# Nanobody mutations against a Burkholderiaceae DUF7673 domain-containing protein

Target, a DUF7673 domain-containing protein: MELPGLLPKFERDMGALATHRLLANCLERDGQAAASLADFLLSLYDARVAKLDAYILCRCIEAEHFEDVLFVMRWFRFAENGFDIHHVFGYERGTALMRALMQKFRTGYDK

Starting nanobody (VHH), numbered sequentially along the chain: EVQLVESGGGLVQAGGSLRLSCVASGIPVSRLVGAWYRQPPGNERDWVATIVSGSTKYADSVKGRFTVSRDNAKNTLYLQMNSLEPEDTATYYCWDIYRDIWGQGTLVTVSS

Structure prediction before any mutation:
């Protein structure tokens, strides 16, 4: 109950909870590990925006975050068509959160 | 518990300037994933600006006229509004996007 703002239908969804934990980490921390987790989430949101760095994911992030990455990948793989990862927060807020990740890690670097 | 309180709204003539404040409590403003939105009378809320990690992005309608800044010592997010137009008339809100917490709003009225 310490992760704000999942839609009610996702409050007990393990993939949505994992997504939320990863997002919280990205928003609260800086550095390459946080950037790589953000790239992971953004790559599921819009593959044209970000690509994974498998080395960093495997060697440089904390084990609990890596377990969340694996869980989200499996969970999203089997999600229904038309589902996008940000929908767990509601369309408007979820879009704003993804834009905030892009702004924090990608647009501020001027690429 | 995070709270956001806006202030600084009022009546201003077209071409004038106004600075809005959003005082945060329960979170350092330096860690705020924040936005300014505005709701014109009788209309839906419109995005104005987003600030994350010192980076700021603005809606096209306000670029060059509005500036967001932070004062970490006062734990406050600012919206400096210059060259105001009647179309800027709205209630302005600050929003903690991650926590989905809104302030109560502050009314800005721009007269001709």
């Amino acid at each position: 109950m310490e992760l704000p703002g999942l839609l009610p239908k996702f409050e007990r969804d393990m993939g949505a909870l994992a997504t939320h934990r990863l997002l919280a980490n990205c928003l609260e921390r800086d550095g390459q590990a946080a950037a790589s987790l953000a790239d992971f989430l953004l790559s599921l949101y819009d593959a044209r925006v970000a690509k994974l760095d498998a080395y960093i994911l495997c060697r440089c992030i904390e084990a609990e975050h890596f377990e969340d990455v694996l869980f989200v990948m499996r969970w999203f793989r089997f999600a229904e068509n038309g589902f996008d990862i940000h929908h767990v927060f509601g369309y408007e807020r979820g879009t704003a959160l993804m834009r905030a990740l892009m702004q924090k890690f990608r647009t501020g670097y001027d690429k | 518990e995070v709270q956001l309180v806006e202030s600084g709204g009022g009546l201003v003539q077209a071409g004038g300037s106004l600075r809005l404040s959003c005082v945060a409590s329960g979170i350092p403003v330096s860690r705020l994933v924040g936005a300014w939105y505005r709701q014109p009378p009788g209309n839906e809320r419109d995005w104005v600006a987003t600030i994350v990690s010192g980076s700021t992005k603005y809606a096209d309608s306000v670029k060059g006229r509005f500036t967001v800044s932070r004062d970490n010592a006062k734990n406050t997010l600012y919206l400096q509004m210059n060259s105001l137009e009647p179309e800027d008339t709205a209630t302005y809100y600050c929003w903690d996007i991650y926590r989905d917490i809104w302030g109560q709003g502050t009314l800005v009225t721009v007269s001709s």

Every structure and outcome here is a computed prediction, not a laboratory measurement.

Mutant 1. According to the structural model, V52N+W95F+I97H greatly decreases binding relative to the starting design. In that design, the binder's Val52 lies against target Ala100, Gln103 and Lys104, while its Trp95 and Ile97 together cover target Arg93, Ala96 and Leu97. The mutant has no reliable docked position. Making two nonpolar side chains polar and shrinking a third probably weakens both patches, but the effects cannot be separated.

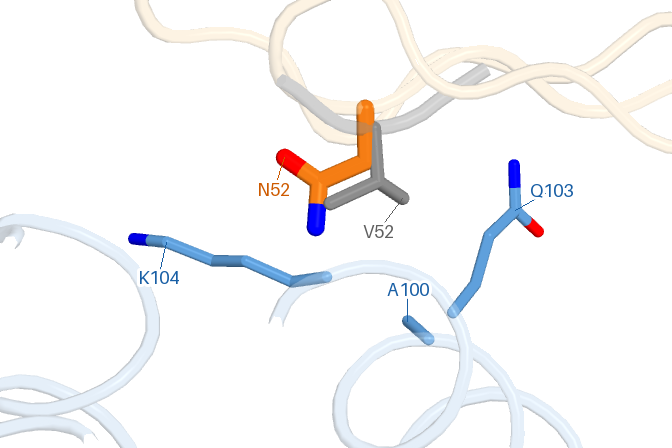
V52N near target Ala100, Gln103 and Lys104, overlaid on the earlier pose, with the old side chain gray, the new one orange and target residues blue. Here and below, any dashes link polar atoms that lie close in one sampled model; the description keeps to bonds found in a majority of the models.

Mutant 2. The I51L+I97V+Y98K change is predicted to hurt binding badly. Binder Ile51 only grazes target Gln103, but Tyr98 in CDR3 rests on target Pro4, Ala24 and Leu27. Lysine offers that nonpolar surface a charge in place of a ring, and valine shortens the neighbouring Ile97. Either could explain why the model cannot place this mutant with confidence. The starting sequence remains the working design.

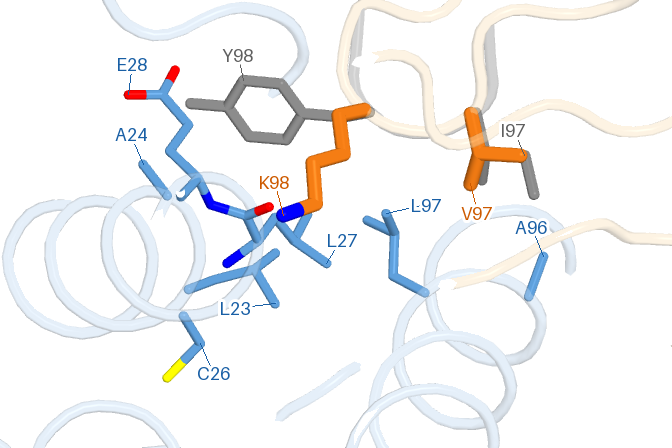
Y98K and I97V overlaid on the earlier pose, with target Leu23, Ala24, Leu27, Ala96 and Leu97.

Mutant 3. If G34A+K57E+Y98W is introduced, the predicted verdict is a large improvement in binding. Binder Trp98 keeps the tyrosine's contacts, including a backbone hydrogen bond to target Arg93, and also reaches target His20, Leu23, Phe89 and Leu97. The larger ring appears to fill a mostly hydrophobic site between helices. Binder Glu57 settles against target Gln103, which the lysine only brushed, while Ala34, like the glycine before it, makes no lasting contact. Trp98 gains the most visibly, but none of the three mutations is tested alone. All are carried forward as the working design.

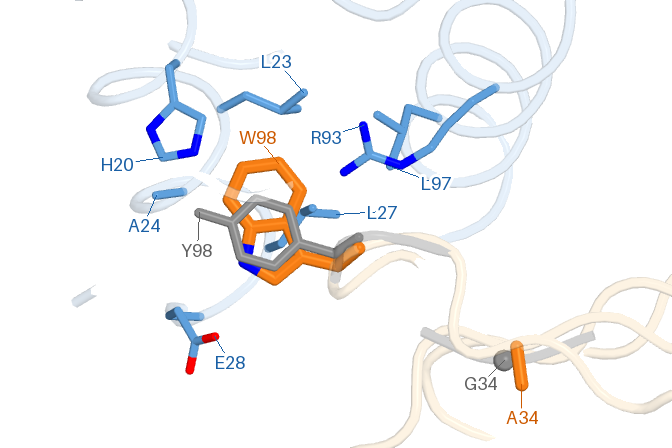
Y98W and G34A, with target His20, Leu23, Ala24, Leu27, Arg93 and Leu97.

Mutant 4. Should the binder carry R31Y+T50S+I97V, its predicted affinity will fall steeply from that of the working design. Binder Arg31 has no consistent contact, whereas Thr50 lies against target Gln103 and shares a backbone hydrogen bond with it. Serine at 50 and valine at 97 each remove one carbon from a contacting side chain. No dependable complex emerges, possibly because even small gaps matter here, although Tyr31 may contribute.

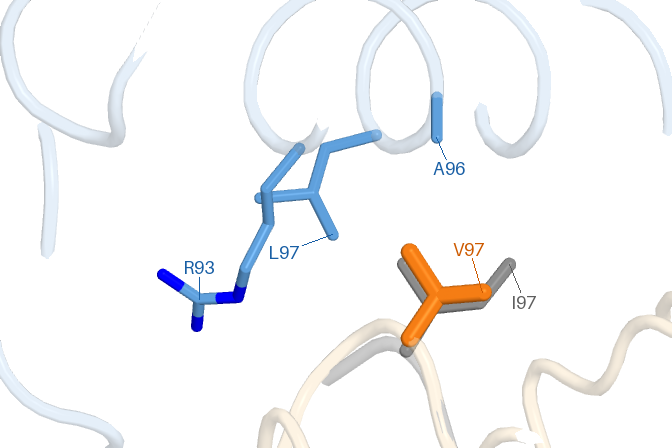
I97V beside target Arg93, Ala96 and Leu97.

Mutant 5. With R31T+T50L+D100T, the modelled affinity for the target falls sharply, and the binding position becomes uncertain. Leucine brings extra bulk and no hydroxyl to binder position 50, next to the polar target Gln103. Binder Asp100 lies against target Arg93, so threonine there removes a negative charge from beside a positive one. Both are plausible costs, while the role of Thr31 is unknown.

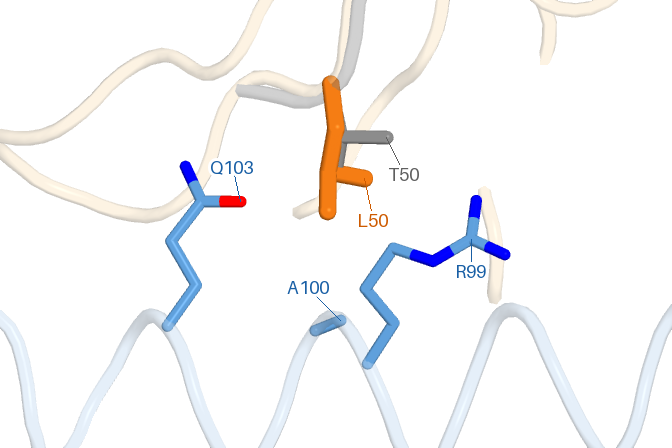
T50L overlaid on the earlier pose, with target Arg99, Ala100 and Gln103.

Mutant 6. V33A+I51E+D100H: predicted binding deteriorates severely versus the working design. Alanine trims binder Val33, which touches target Leu27, and histidine removes the acid next to target Arg93. Binder Ile51 hardly meets the target, but this position usually faces the nanobody's core, where glutamate could unsettle CDR2. The model finds no convincing pose to distinguish these explanations.

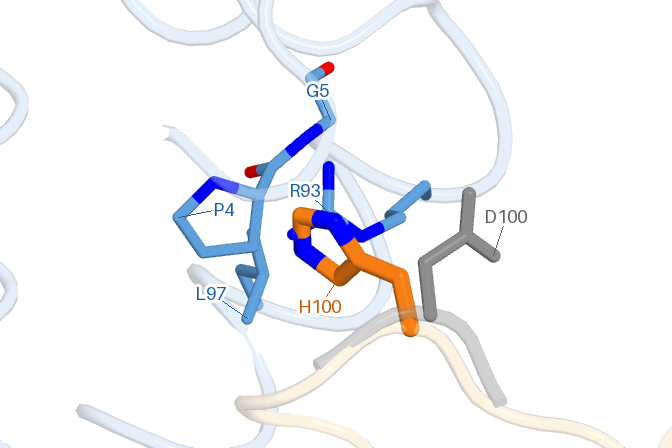
D100H overlaid on the earlier pose, with target Pro4, Gly5, Arg93 and Leu97.

Mutant 7. According to the structural model, I97V+W98F+D100E strongly decreases binding. Each mutation keeps its chemical class, yet the mutant does not dock reliably. Binder Phe98 has less ring surface than tryptophan to span target His20, Leu23, Leu27 and Leu97, Val97 is shorter, and Glu100 extends the charge beside target Arg93. The result suggests that CDR3 depends on shape as well as chemistry.

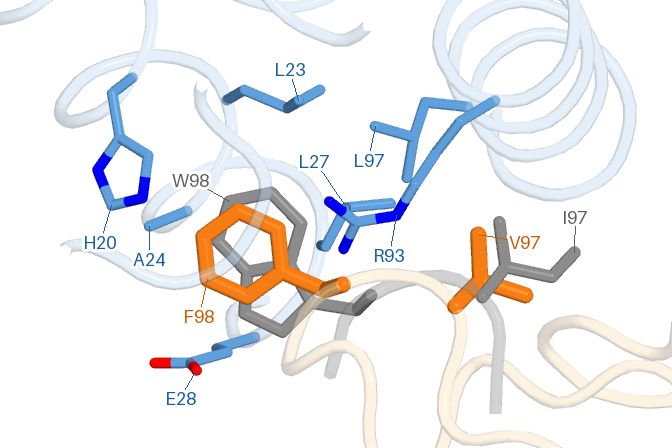
W98F and I97V, with target His20, Leu23, Leu27, Arg93 and Leu97.

Mutant 8. The V52Y change is predicted to hurt binding severely. In the working design, binder Val52 nestles against target Gln103 and Lys104, and this mutation alone is enough to leave the model without a credible complex. The likely reason is limited room: a compact, branched side chain fits against this helix, whereas a tyrosine ring would hold CDR2 away from it.

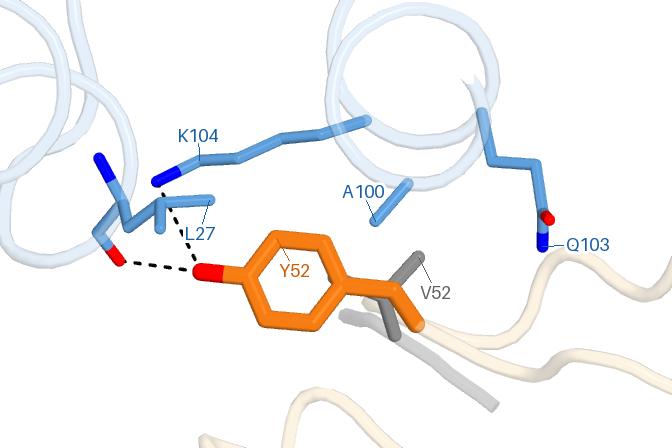
V52Y with target Leu27, Ala100, Gln103 and Lys104.

Mutant 9. If W98I is introduced, the computed verdict is impaired binding, though the loss is smaller than for the preceding mutation. Binder Ile98 retains the backbone hydrogen bond to target Arg93 and touches Leu27 and Glu28. It loses target Pro4, His20, Leu23, Ala24, Phe89 and Leu97. This single mutation shows that tryptophan contributes more than hydrophobic character alone, probably because its broad, flat ring reaches across the site. The working design keeps Trp98.

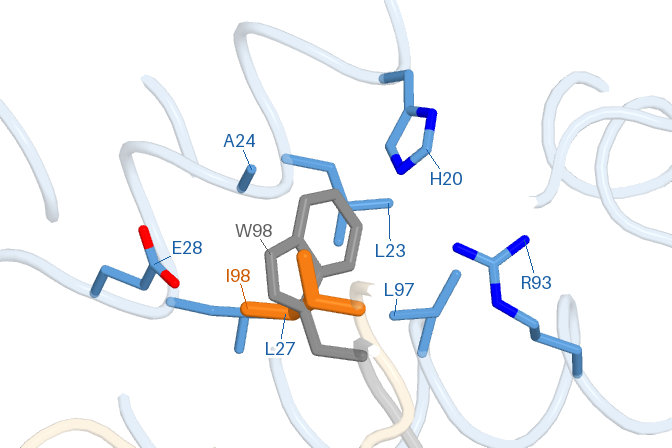
W98I with target His20, Leu23, Ala24, Leu27, Glu28 and Leu97.

Mutant 10. Should the binder carry R31F+R99W+D100Y, its affinity is expected to fall a long way. Three charged binder residues become aromatic. Of these, Arg31 makes no regular contact, Arg99 just brushes target Pro4, and Asp100 rests on target Arg93. The mutant's placement is unresolved. Adjacent large rings may distort CDR3, or the lost acid may matter; either way, the added aromatic surface brings no predicted benefit.

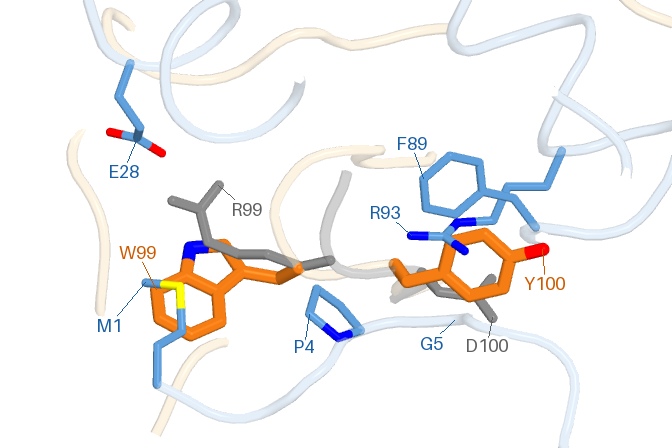
R99W and D100Y overlaid on the earlier pose, with target Met1, Pro4, Phe89 and Arg93.

Mutant 11. With T50N+V52F+W95G, predicted affinity drops heavily, and no trustworthy pose remains. Glycine removes the entire binder side chain that covers target Arg93 and Ala96. Phenylalanine puts a ring at binder position 52, where tyrosine alone is already costly, and asparagine reshapes Thr50 beside target Gln103. The mutant probably combines a cavity in one patch with crowding in the other.

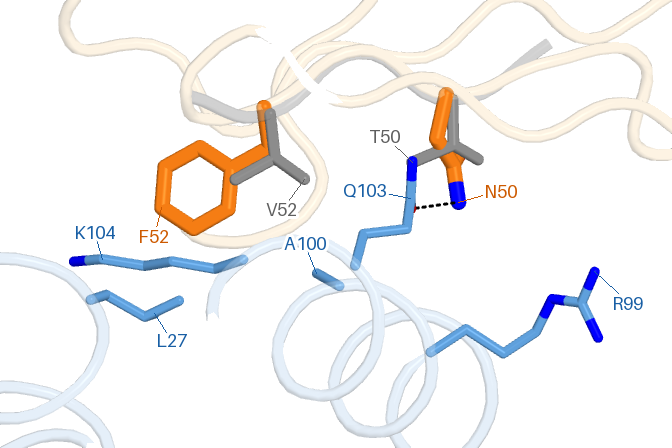
V52F and T50N, with target Leu27, Arg99, Ala100, Gln103 and Lys104.

Mutant 12. E57L+I97V+R99K: computed binding is far weaker than for the working design. Here the contacts can still be compared. Binder Leu57 only skims target Gln103, where glutamate sits firmly. Val97 keeps the backbone hydrogen bond to target Arg93 and the contacts with Ala96 and Leu97, and Lys99 makes fuller contact with target Pro4 than arginine does. Losing a polar partner for Gln103 may matter, as may looser packing by valine, but these modest differences do not explain so large a drop.

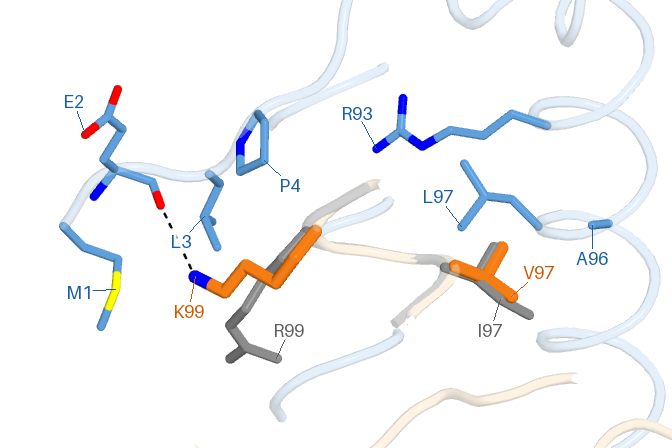
I97V and R99K, with target Pro4, Arg93, Ala96 and Leu97.

Mutant 13. According to the structural model, S55Y+W95I+W98T decreases binding drastically. Both CDR3 tryptophans give way to much smaller side chains, presumably uncovering the target surface around Leu23, Leu27, Arg93 and Ala96. Binder Ser55 hydrogen-bonds to target Gln103 through both backbone and side chain, and tyrosine would carry its hydroxyl much farther out. The model settles on no clear arrangement for this combination.

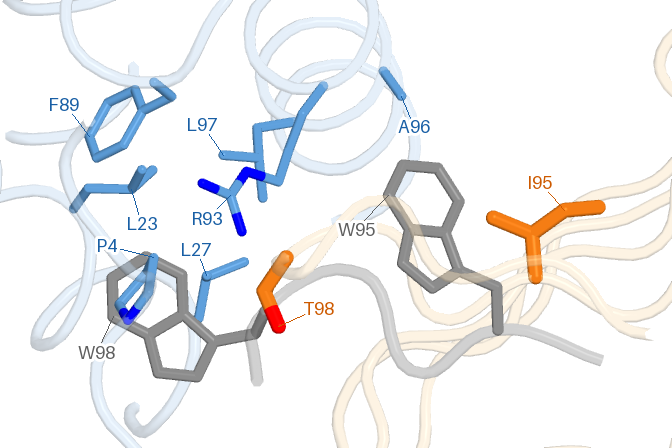
W98T and W95I, with target Leu23, Leu27, Phe89, Arg93, Ala96 and Leu97.

Mutant 14. The V52R change is expected to hurt binding greatly. It replaces the binder valine's compact contact against target Gln103 and Lys104 with a long, positively charged side chain, and confident docking is lost. Repulsion from Lys104 may contribute. However, neutral tyrosine is also very costly here, so excess size is the simpler explanation for both single mutants.

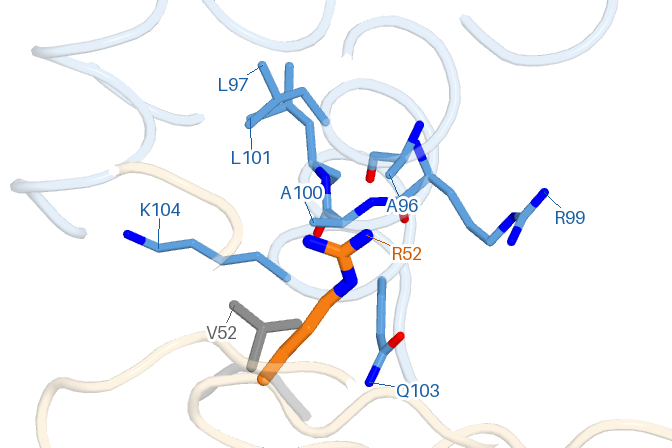
V52R overlaid on the earlier pose, with target Arg99, Ala100, Gln103 and Lys104.

Mutant 15. If V52L+S55N+W98F is introduced, the modelled verdict is a major impairment of binding. Leucine and asparagine lengthen two binder side chains that fit closely around target Gln103, while phenylalanine shrinks the ring facing target Leu23 and Leu27. No well-supported pose results. This agrees with tight space at position 52 and a preference for tryptophan at 98, without isolating either.

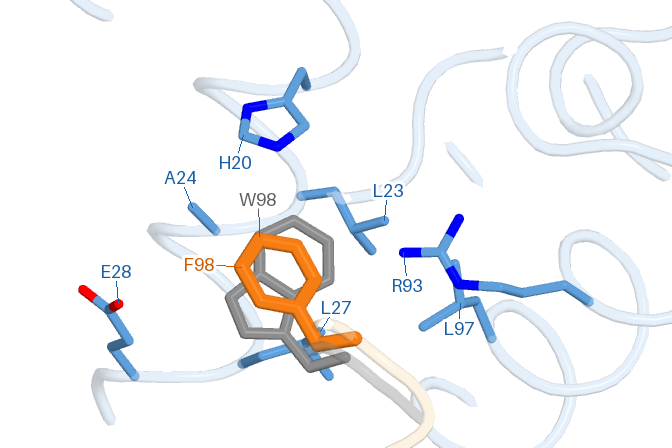
W98F with target His20, Leu23, Ala24, Leu27 and Leu97.

Mutant 16. Should the binder carry S53D+W95D+R99E, its computed affinity will fall markedly. Binder Ser53 touches target Lys104 and Trp95 lies on target Arg93, so acids might seem suitable partners. Yet Asp95 also gives up the ring covering target Ala96, and Glu99 reverses a charge at the edge of the site, near target Pro4. The model cannot dock the mutant dependably, suggesting that any charge attraction is outweighed by lost packing or a disturbed CDR3.

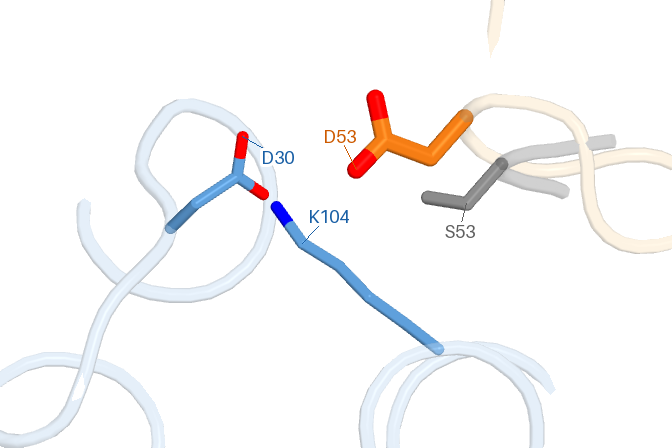
S53D with target Asp30 and Lys104.

Mutant 17. With R31P, the predicted affinity for the target rises. Neither arginine nor proline at this CDR1 position keeps a steady contact with the target, so direct contacts do not explain the gain. Proline restricts the backbone and may help hold the neighbouring binder residues Leu32 and Val33 against target Leu27. Tyrosine, threonine and phenylalanine lack that constraint, though they appear here only alongside other mutations. R31P joins the working design.

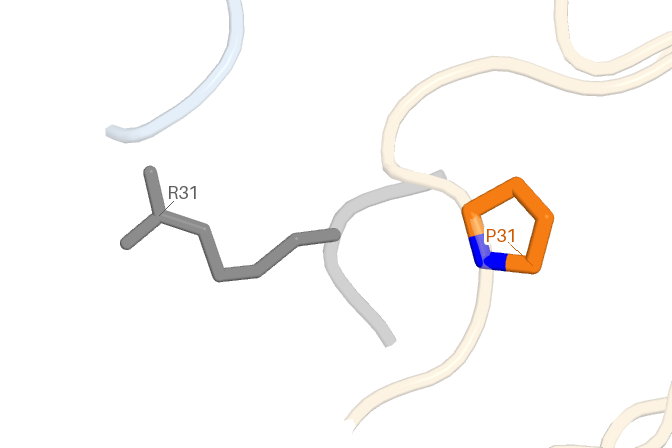
R31P with the two binders superimposed and no target residue close enough to be drawn.

The best design overall is R31P+G34A+K57E+Y98W. It is predicted to bind far better than the starting nanobody, with a moderately confident modelled interface.

Final sequence: EVQLVESGGGLVQAGGSLRLSCVASGIPVSPLVAAWYRQPPGNERDWVATIVSGSTEYADSVKGRFTVSRDNAKNTLYLQMNSLEPEDTATYYCWDIWRDIWGQGTLVTVSS

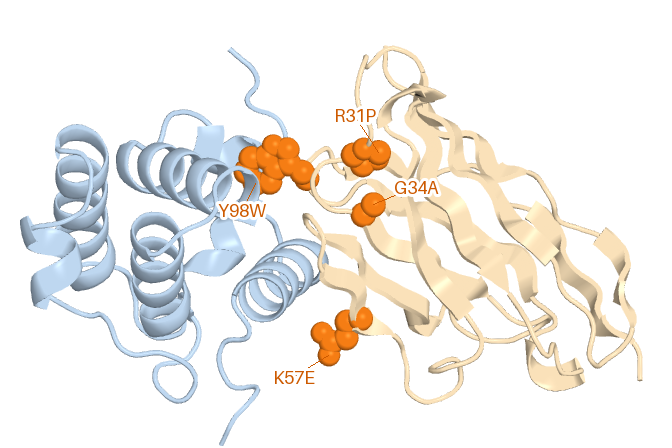
The whole final complex, with the target pale blue, the binder pale orange and the side chains that differ from the start as orange spheres.

The predictions favor a binder that covers two patches on this target. The first is largely hydrophobic and is met mainly by CDR3. It favors tryptophan at binder position 98, spanning target His20, Leu23, Ala24, Leu27 and Leu97, with a backbone hydrogen bond to Arg93. Beside it, the favored design keeps the broad ring of Trp95 on target Arg93 and Ala96, the branched Ile97 on target Ala96 and Leu97, and the short acid Asp100 by target Arg93. Every mutant altering these three fares much worse, though none changes one alone. From CDR1, the nonpolar Leu32 and Val33 cover target Leu27, and proline is favored at 31, outside the direct contacts.

The second patch centres on target Gln103 and Lys104 and favors compact or hydrogen-bonding side chains in CDR2. Binder Val52 fits against both residues and target Ala100. Thr50 and Ser55 hydrogen-bond to target Gln103, Ser53 does so to target Lys104, and Glu57 rests on Gln103 while hydrogen-bonding to target Tyr109.

The predictions argue most directly against long or bulky side chains at binder position 52 and against trading Trp98 for a smaller aliphatic residue. Less directly, they discourage shrinking Trp95 or Ile97, replacing Asp100, and swapping the polar residues around target Gln103 for hydrophobic ones.